An exposed phenylalanine on a helix of structural protein P5 marked the site studied here, with hydrophobic side chains beside it and charged ones around the rim. A 93-residue minibinder faced this surface with its third and fourth helices. All structures and outcomes were computed, and no affinity measurement supports them.

Target sequence: MTAIQETRGIRNNNPGNIRHGDDWNGLAEKQPDASFCTFTEPRWGIRALAKTLLTYQRRRGIHTVRGIISRWAPPSENDTHSYIHHVAHFVGVDADETIRVEDHLFPLVSAIILHENGNNPYSNETILEAIRMARG

Starting binder, the first working design: MRLSKEEKEKIVESIKKDLEELKKKHKGGPSDKEELKKEIRKFIKKNFPKRLVKGLIAVFYQQLDYIFSGKKTPDEAFDDLLKMGKAIVEIYL

Backbone model:
């Protein structure tokens, strides 16, 4: 098997694999994936990922990589321990170190995209644009 | 508190100067990934607020990985570092 195929998240412009339920900006008119949202462009799916992380801190008081990933990828559905380790390692912080999510959105989003899809096909400009949109 | 337009322009100029210097130093291609990492850490610490440094190291190192894996030329990687630096100043400062 030498062919490389897009993952489900990349195909849906939803590299965070955000599930249906919320009325996100940029949702496509057609929703071909029964489980996960489809966005019209990557920037909207990445924005939704970034907004979710900001909401964790703002509304739930979550300030650590362990807390973020435990909420984002609960153990009932994920290998959350490995996920926490990978994100903390990528960002360069201890999993239990208090961080400001707003200051770490860029590496957090990048790490989550990489973990969820096995690669990160997006330019840093696309990711940073989506972060700008999520912040304001 | 956000920086003024003049303050942002000064940081962007510093970023541009520092990256051009590193690009010239490594014109024949960097031979030592760990030494280039050290230089990039110094560049980040000099030009960006302390609160951003750890996270920026992670994403800037990705460009170095592209050089050593052959996915980008040094020129392409340094151009992308400059674009990243400008965007970070605009978004975070």
């Amino acid at each position: 098997m030498t062919a490389i195929q897009e993952t489900r998240g990349i195909r849906n412009n939803n590299p965070g694999n955000i599930r249906h339920g919320d009325d996100w900006n940029g949702l496509a008119e057609k929703q071909p994936d029964a489980s996960f949202c489809t966005f019209t462009e990557p920037r909207w799916g990445i924005r939704a990922l970034a907004k979710t992380l900001l909401t964790y801190q703002r509304r739930r008081g979550i300030h650590t990589v362990r807390g973020i990933i435990s909420r984002w990828a609960p153990p009932s559905e994920n290998d959350t321990h490995s996920y926490i380790h990978h994100v903390a390692h990528f960002v360069g912080v201890d999993a239990d170190e208090t961080i400001r999510v707003e200051d770490h959105l860029f590496p957090l989003v990048s790490a989550i995209i990489l973990h969820e899809n096995g690669n990160n096909p997006y330019s840093n400009e696309t990711i940073l644009e989506a972060i700008r949109m999520a912040r304001g | 508190m956000r920086l003024s337009k003049e303050e942002k322009e000064k940081i962007v100029e510093s970023i541009k100067k520092d990256l051009e210097e590193l690009k010239k130093k490594h014109k024949g291609g960097p031979s030592d990934k760990e030494e280039l990492k050290k230089e990039i850490r110094k560049f980040i610490k000099k030009n960006f607020p302390k609160r951003l440094v750890k996270g920026l190291i992670a994403v800037f190192y990705q460009q170095l990985d592209y050089i050593f894996s052959g996915k980008k030329t040094p020129d392409e990687a340094f151009d992308d570092l400059l674009k990243m630096g400008k965007a970070i100043v605009e978004i975070y400062l």

## Mutant 1: L52I, K54L, A58L

Predicted affinity was far lower with L52I, K54L and A58L, all in binder helix 3. Leu52 had rested against target Asp103, Lys54 had formed a salt bridge with target Glu97, and Ala58 had fitted against target Phe90 and Val91. The mutant could not be placed reliably, and the loss could not be assigned to any one edit.

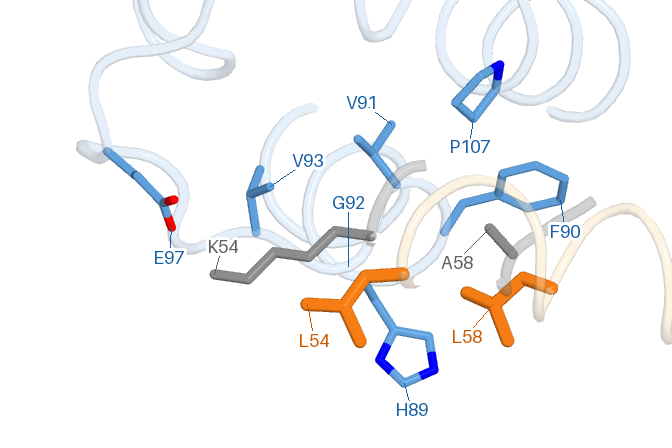
K54L and A58L are shown near target Phe90, Val91 and Glu97, with old side chains gray, new ones orange and target residues blue. Only one of the repeated predictions is pictured each time, with dashes for its possible hydrogen bonds; a bond that most other predictions lack is treated as absent in the text.

## Mutant 2: G55N

G55N, in helix 3, was predicted to be severely damaging. The binder's glycine had only grazed target Val91, His104 and Pro107. No dependable complex emerged with asparagine, possibly because the helix lay too close to the target here to admit its side chain.

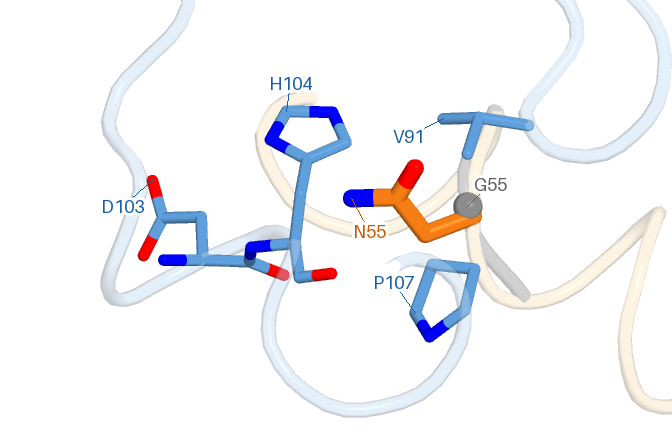
G55N is overlaid on the earlier design's pose, beside target Val91, His104 and Pro107.

## Mutant 3: L52R

With L52R, the modelled interaction became much weaker. Binder Leu52 had lain against target Asp103, and although arginine could in principle pair with that acid, the mutant had no convincing binding mode. Leucine's compact hydrophobic shape may have mattered more than a complementary charge.

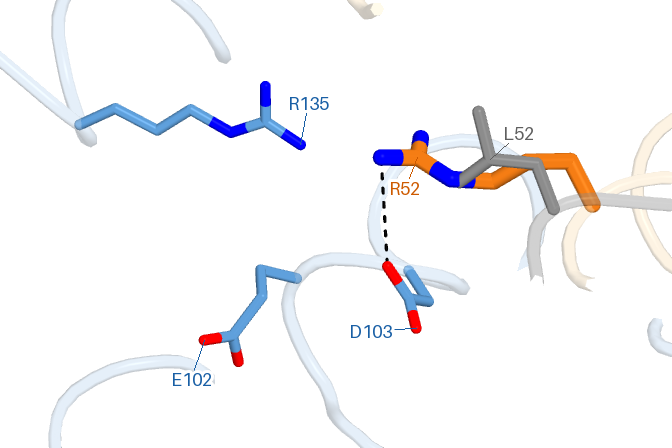
L52R is shown with target Glu102, Asp103 and Arg135.

## Mutant 4: I91K

The predicted effect of I91K, in helix 4, was strongly negative. Isoleucine had packed against target Leu128, Arg132 and Arg135. The mutant's placement was uncertain, but lysine probably sacrificed hydrophobic packing while bringing a positive charge close to the arginines.

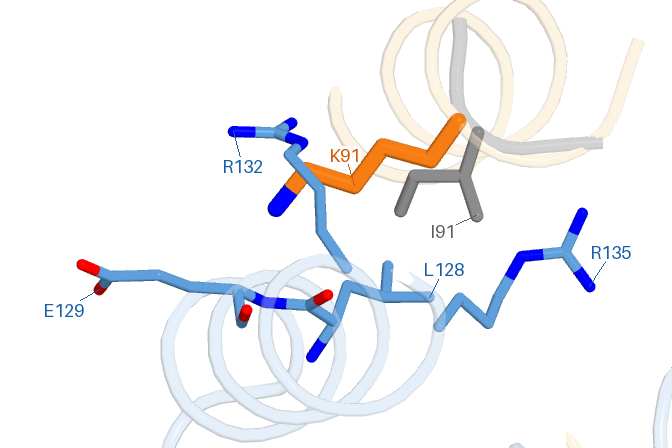
I91K is overlaid on the earlier design's pose, near target Leu128, Arg132 and Arg135.

## Mutant 5: R51H, K83V, M84Q

Under R51H, K83V and M84Q together, the modelled interface deteriorated sharply. Binder Arg51, in helix 3, had formed a salt bridge with target Asp103. In helix 4, Lys83 had brushed target Glu125, and Met84 had covered target Phe106 and Asn124. No reliable arrangement remained. Losing the salt bridge or putting a polar amide on the aromatic ring could each have contributed.

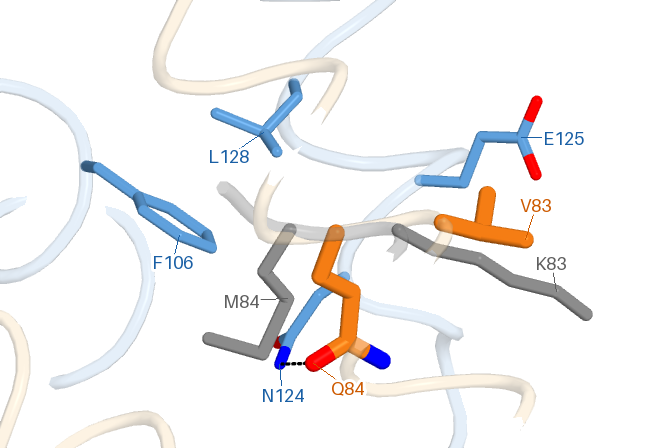
M84Q and K83V are shown with target Phe106, Asn124 and Glu125.

## Mutant 6: K83N

K83N was predicted to be tolerated, with essentially no change. Where lysine had made only glancing contact with target Glu125, asparagine packed against it and formed a hydrogen bond. Such a bond may gain little over bonding to water, and the edit was not kept.

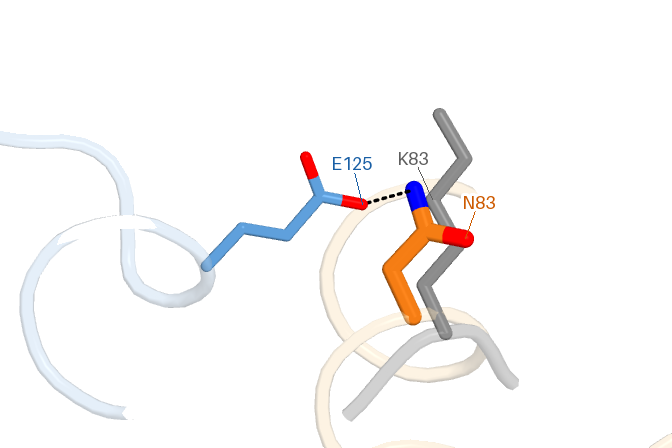
K83N is shown beside target Glu125.

## Mutant 7: K54I

K54I left predicted affinity about level. The salt bridge to target Glu97 gave way to faint contacts with target Val91, Gly92 and Val93, suggesting that this ion pair contributed little. The starting sequence remained the working design.

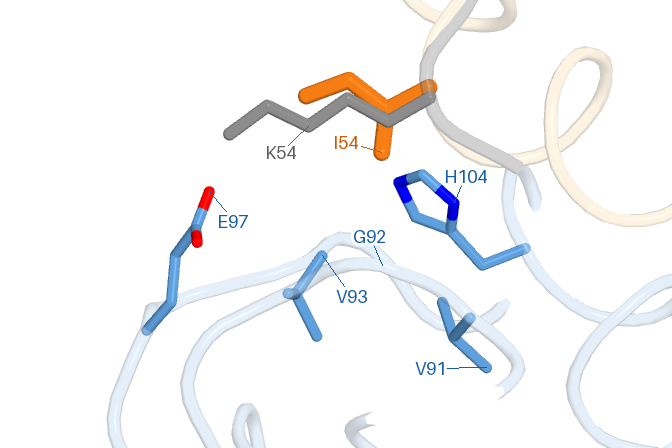
K54I is shown with target Val91, Gly92, Val93 and Glu97.

## Mutant 8: A58N

With A58N, the modelled interaction became much stronger. Alanine had offered only a methyl group to target Phe90 and Val91. Asparagine still packed against Phe90 and also hydrogen-bonded to its backbone, plausibly satisfying an exposed carbonyl near the end of the target helix. A58N entered the working design.

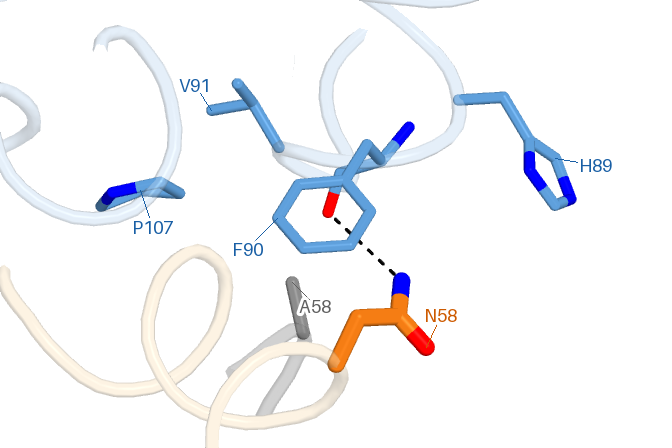
A58N is shown with target His89, Phe90 and Val91.

## Mutant 9: Q62F

Predicted affinity was lower after Q62F, in helix 3. Glutamine had scarcely reached target Asn124, whereas phenylalanine lay against target Phe90 and Leu114. The added hydrophobic contacts did not explain the loss, and the binder kept Gln62.

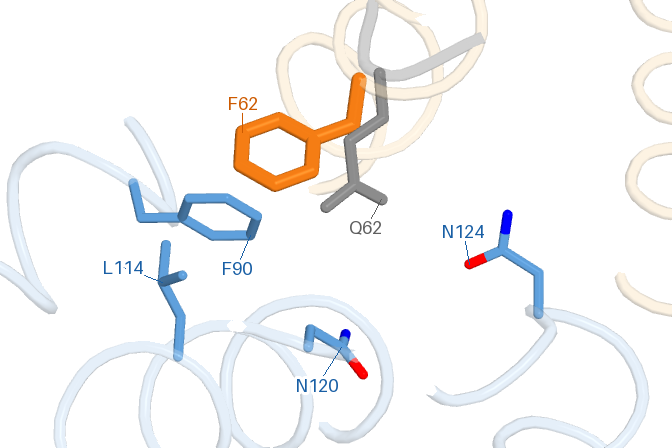
Q62F is shown with target Phe90, Leu114 and Asn124.

## Mutant 10: Y92K

Y92K, at the end of helix 4, had a large negative predicted effect. In the working design, tyrosine had packed against target Asp103 and Arg135 and hydrogen-bonded to the backbone of target Glu102. The mutant could not be positioned with confidence. A flexible, charged chain was probably a poor substitute for the ring, especially beside an arginine.

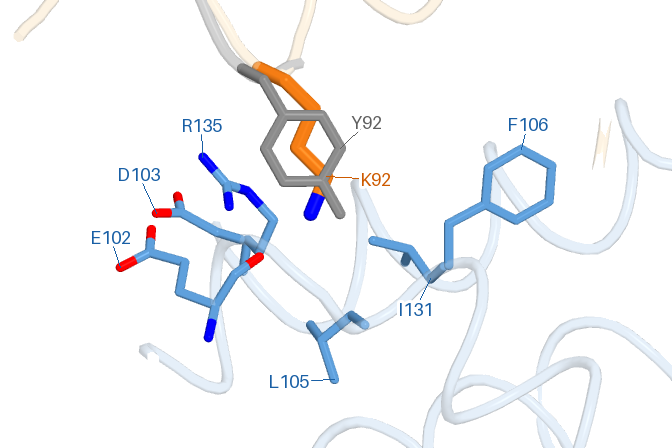
Y92K is overlaid on the earlier design's pose, near target Glu102, Asp103 and Arg135.

## Mutant 11: L52R, N58I, Y92H

Combining L52R, N58I and Y92H was predicted to be highly damaging. Binder Leu52 and Tyr92 had both contacted target Asp103, while Asn58 and Tyr92 had bonded to the target backbone at Phe90 and Glu102, respectively. The new contacts could not be established. L52R had already been harmful alone and an isoleucine side chain cannot hydrogen-bond, so the result said little about histidine.

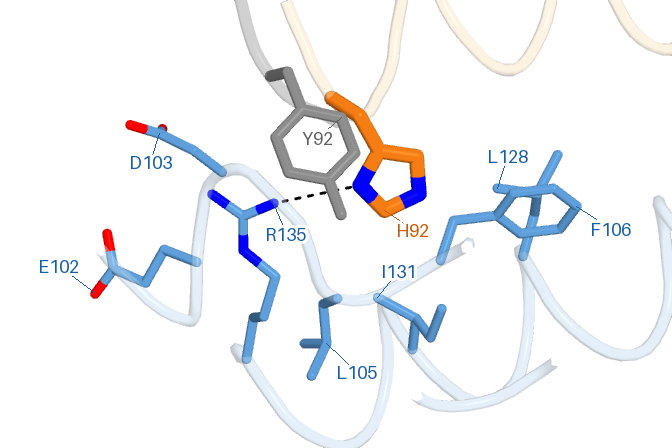
Y92H is shown with target Glu102, Asp103, Phe106 and Arg135.

## Mutant 12: N58F

N58F made the modelled interaction far weaker. Asparagine had both packed against target Phe90 and bonded to its backbone, and its replacement yielded no trustworthy complex. The rigid phenyl ring lacked a hydrogen-bond donor and may also have crowded the target helix.

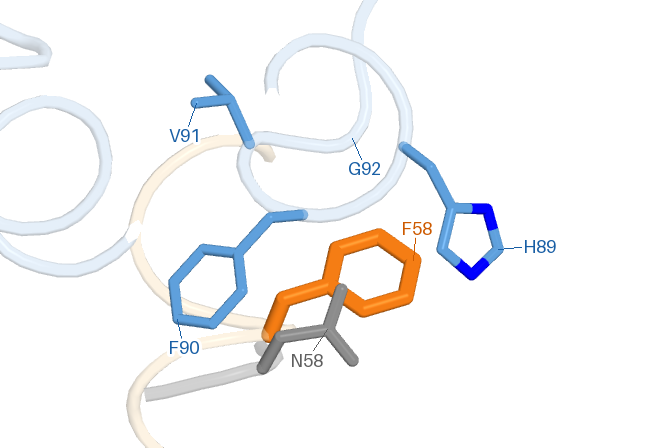
N58F is shown with target His89, Phe90, Val91 and Gly92.

## Mutant 13: Q63Y, K83N, A87Q

The modelled interface deteriorated greatly with Q63Y, K83N and A87Q. Binder Gln63 and Lys83 had lightly touched target Asn124 and Glu125, respectively, and binder Ala87 had sat against target Leu128. How the mutant would sit was unclear. Because K83N had been neutral earlier, the bulky tyrosine or the polar glutamine was the likelier cause.

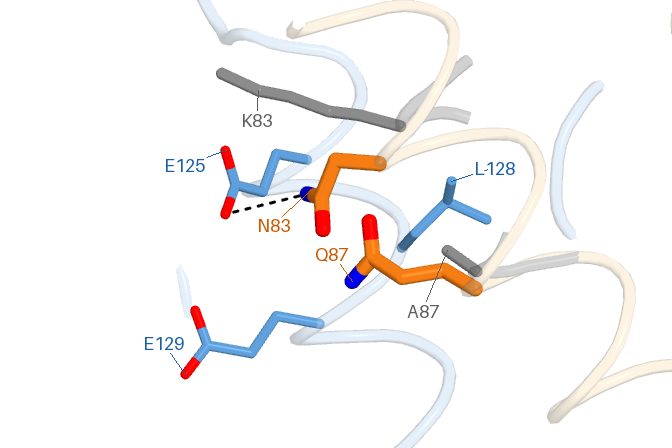
A87Q and K83N are shown with target Glu125, Leu128 and Glu129.

## Mutant 14: A87M

A87M, in helix 4, was predicted to be advantageous. Alanine had packed only against target Leu128, while methionine extended across Glu125, Leu128 and Glu129. This broader nonpolar coverage apparently outweighed the accompanying loss of the hydrogen bond between binder Tyr92 and the backbone of target Glu102. A87M joined A58N in the working design.

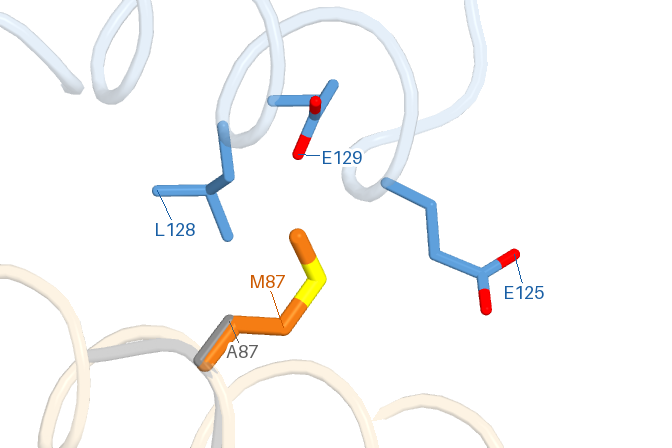
A87M is shown with target Glu125, Leu128 and Glu129.

## Mutant 15: N58R, K83L, Y92F

Predicted affinity was higher with N58R, K83L and Y92F, and all three were carried forward. Binder Asn58 had by then been bonding to the backbone of target His89 and Phe90. Arginine kept the His89 bond and packed against both residues. Binder Leu83 rested on target Glu125, as lysine had in the working design.

Binder Phe92 retained tyrosine's contacts with target Asp103 and Arg135 and added Phe106 and Ile131, hydrophobic neighbours that may suit a ring without a hydroxyl. Elsewhere, binder Arg51 no longer lay close to the like charge of target Arg100. The gain could not be credited to a single edit.

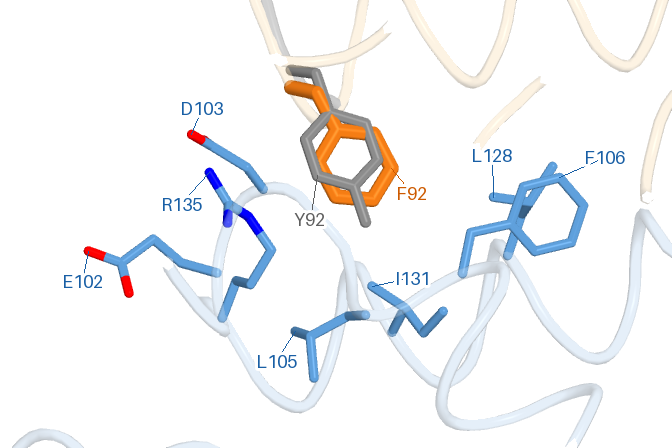
Y92F is shown with target Asp103, Phe106, Ile131 and Arg135.

## Mutant 16: V59L

The predicted effect of V59L, in helix 3, was neutral. Valine and leucine both contacted target Phe90, Phe106 and Pro107, so this hydrophobic patch seemed to accommodate the extra carbon without rewarding it. The binder retained Val59.

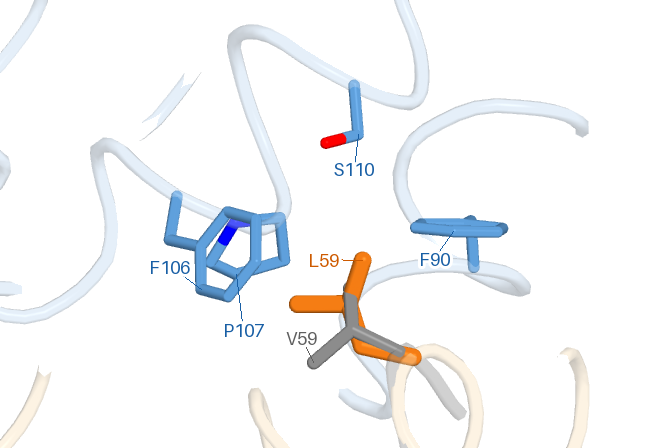
V59L is shown with target Phe90, Phe106 and Pro107.

## Mutant 17: L83N

After L83N, the modelled interaction was about as strong as before. Leucine had packed against target Glu125, which asparagine only skimmed. That contact therefore appeared dispensable, and the working design was unchanged.

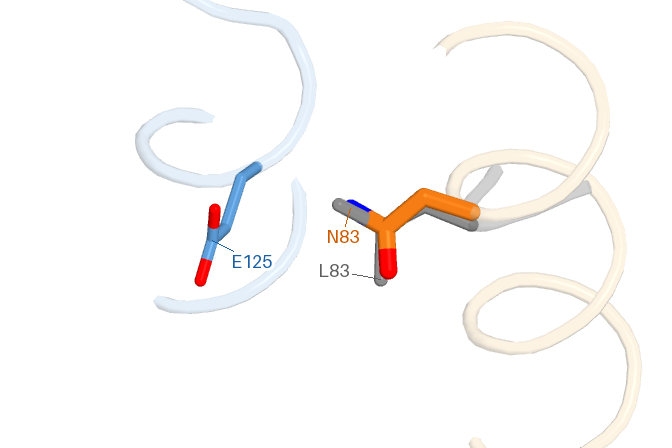
L83N is shown beside target Glu125.

## Final design and site preferences

Mutant 15 was the best design overall, with predicted affinity far higher than at the start. It differed from the starting binder by A58R, K83L, A87M and Y92F.

Final sequence: MRLSKEEKEKIVESIKKDLEELKKKHKGGPSDKEELKKEIRKFIKKNFPKRLVKGLIRVFYQQLDYIFSGKKTPDEAFDDLLLMGKMIVEIFL

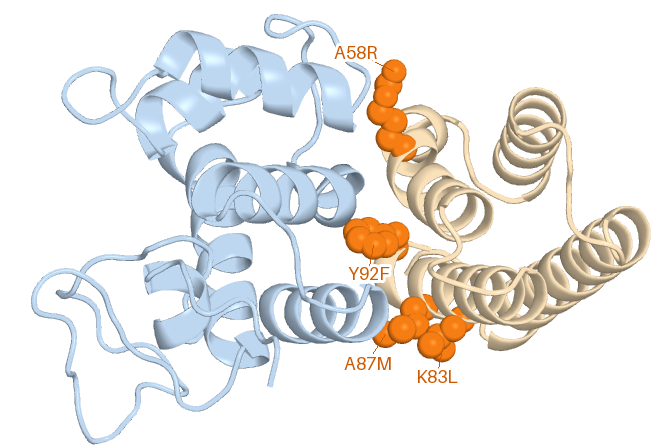
The whole final complex is shown with the target pale blue, the binder pale orange and side chains that differ from the start as orange spheres.

On binder helix 3, the predictions favored a hydrogen-bond donor at position 58 that could reach the target backbone at His89 or Phe90. Asparagine served alone, and arginine in combination with other edits. Valine or leucine at position 59 suited the patch formed by target Phe90, Phe106 and Pro107, while Gly55 and Leu52 were preferred to the replacements tried. Binder Arg51 kept its salt bridge with target Asp103, although its contribution was never isolated.

On helix 4, the predictions favored hydrophobic side chains: methionine at 87 and isoleucine at 91 over target Leu128, and phenylalanine or tyrosine at 92 against target Asp103 and Arg135. Binder Met84 and Ile88 covered target Phe106, though neither was edited alone. Binder positions 54 and 83 were permissive. The changes to avoid, as predicted, were lysine at 91 or 92, arginine at 52, asparagine at 55, and phenylalanine at 58 or 62.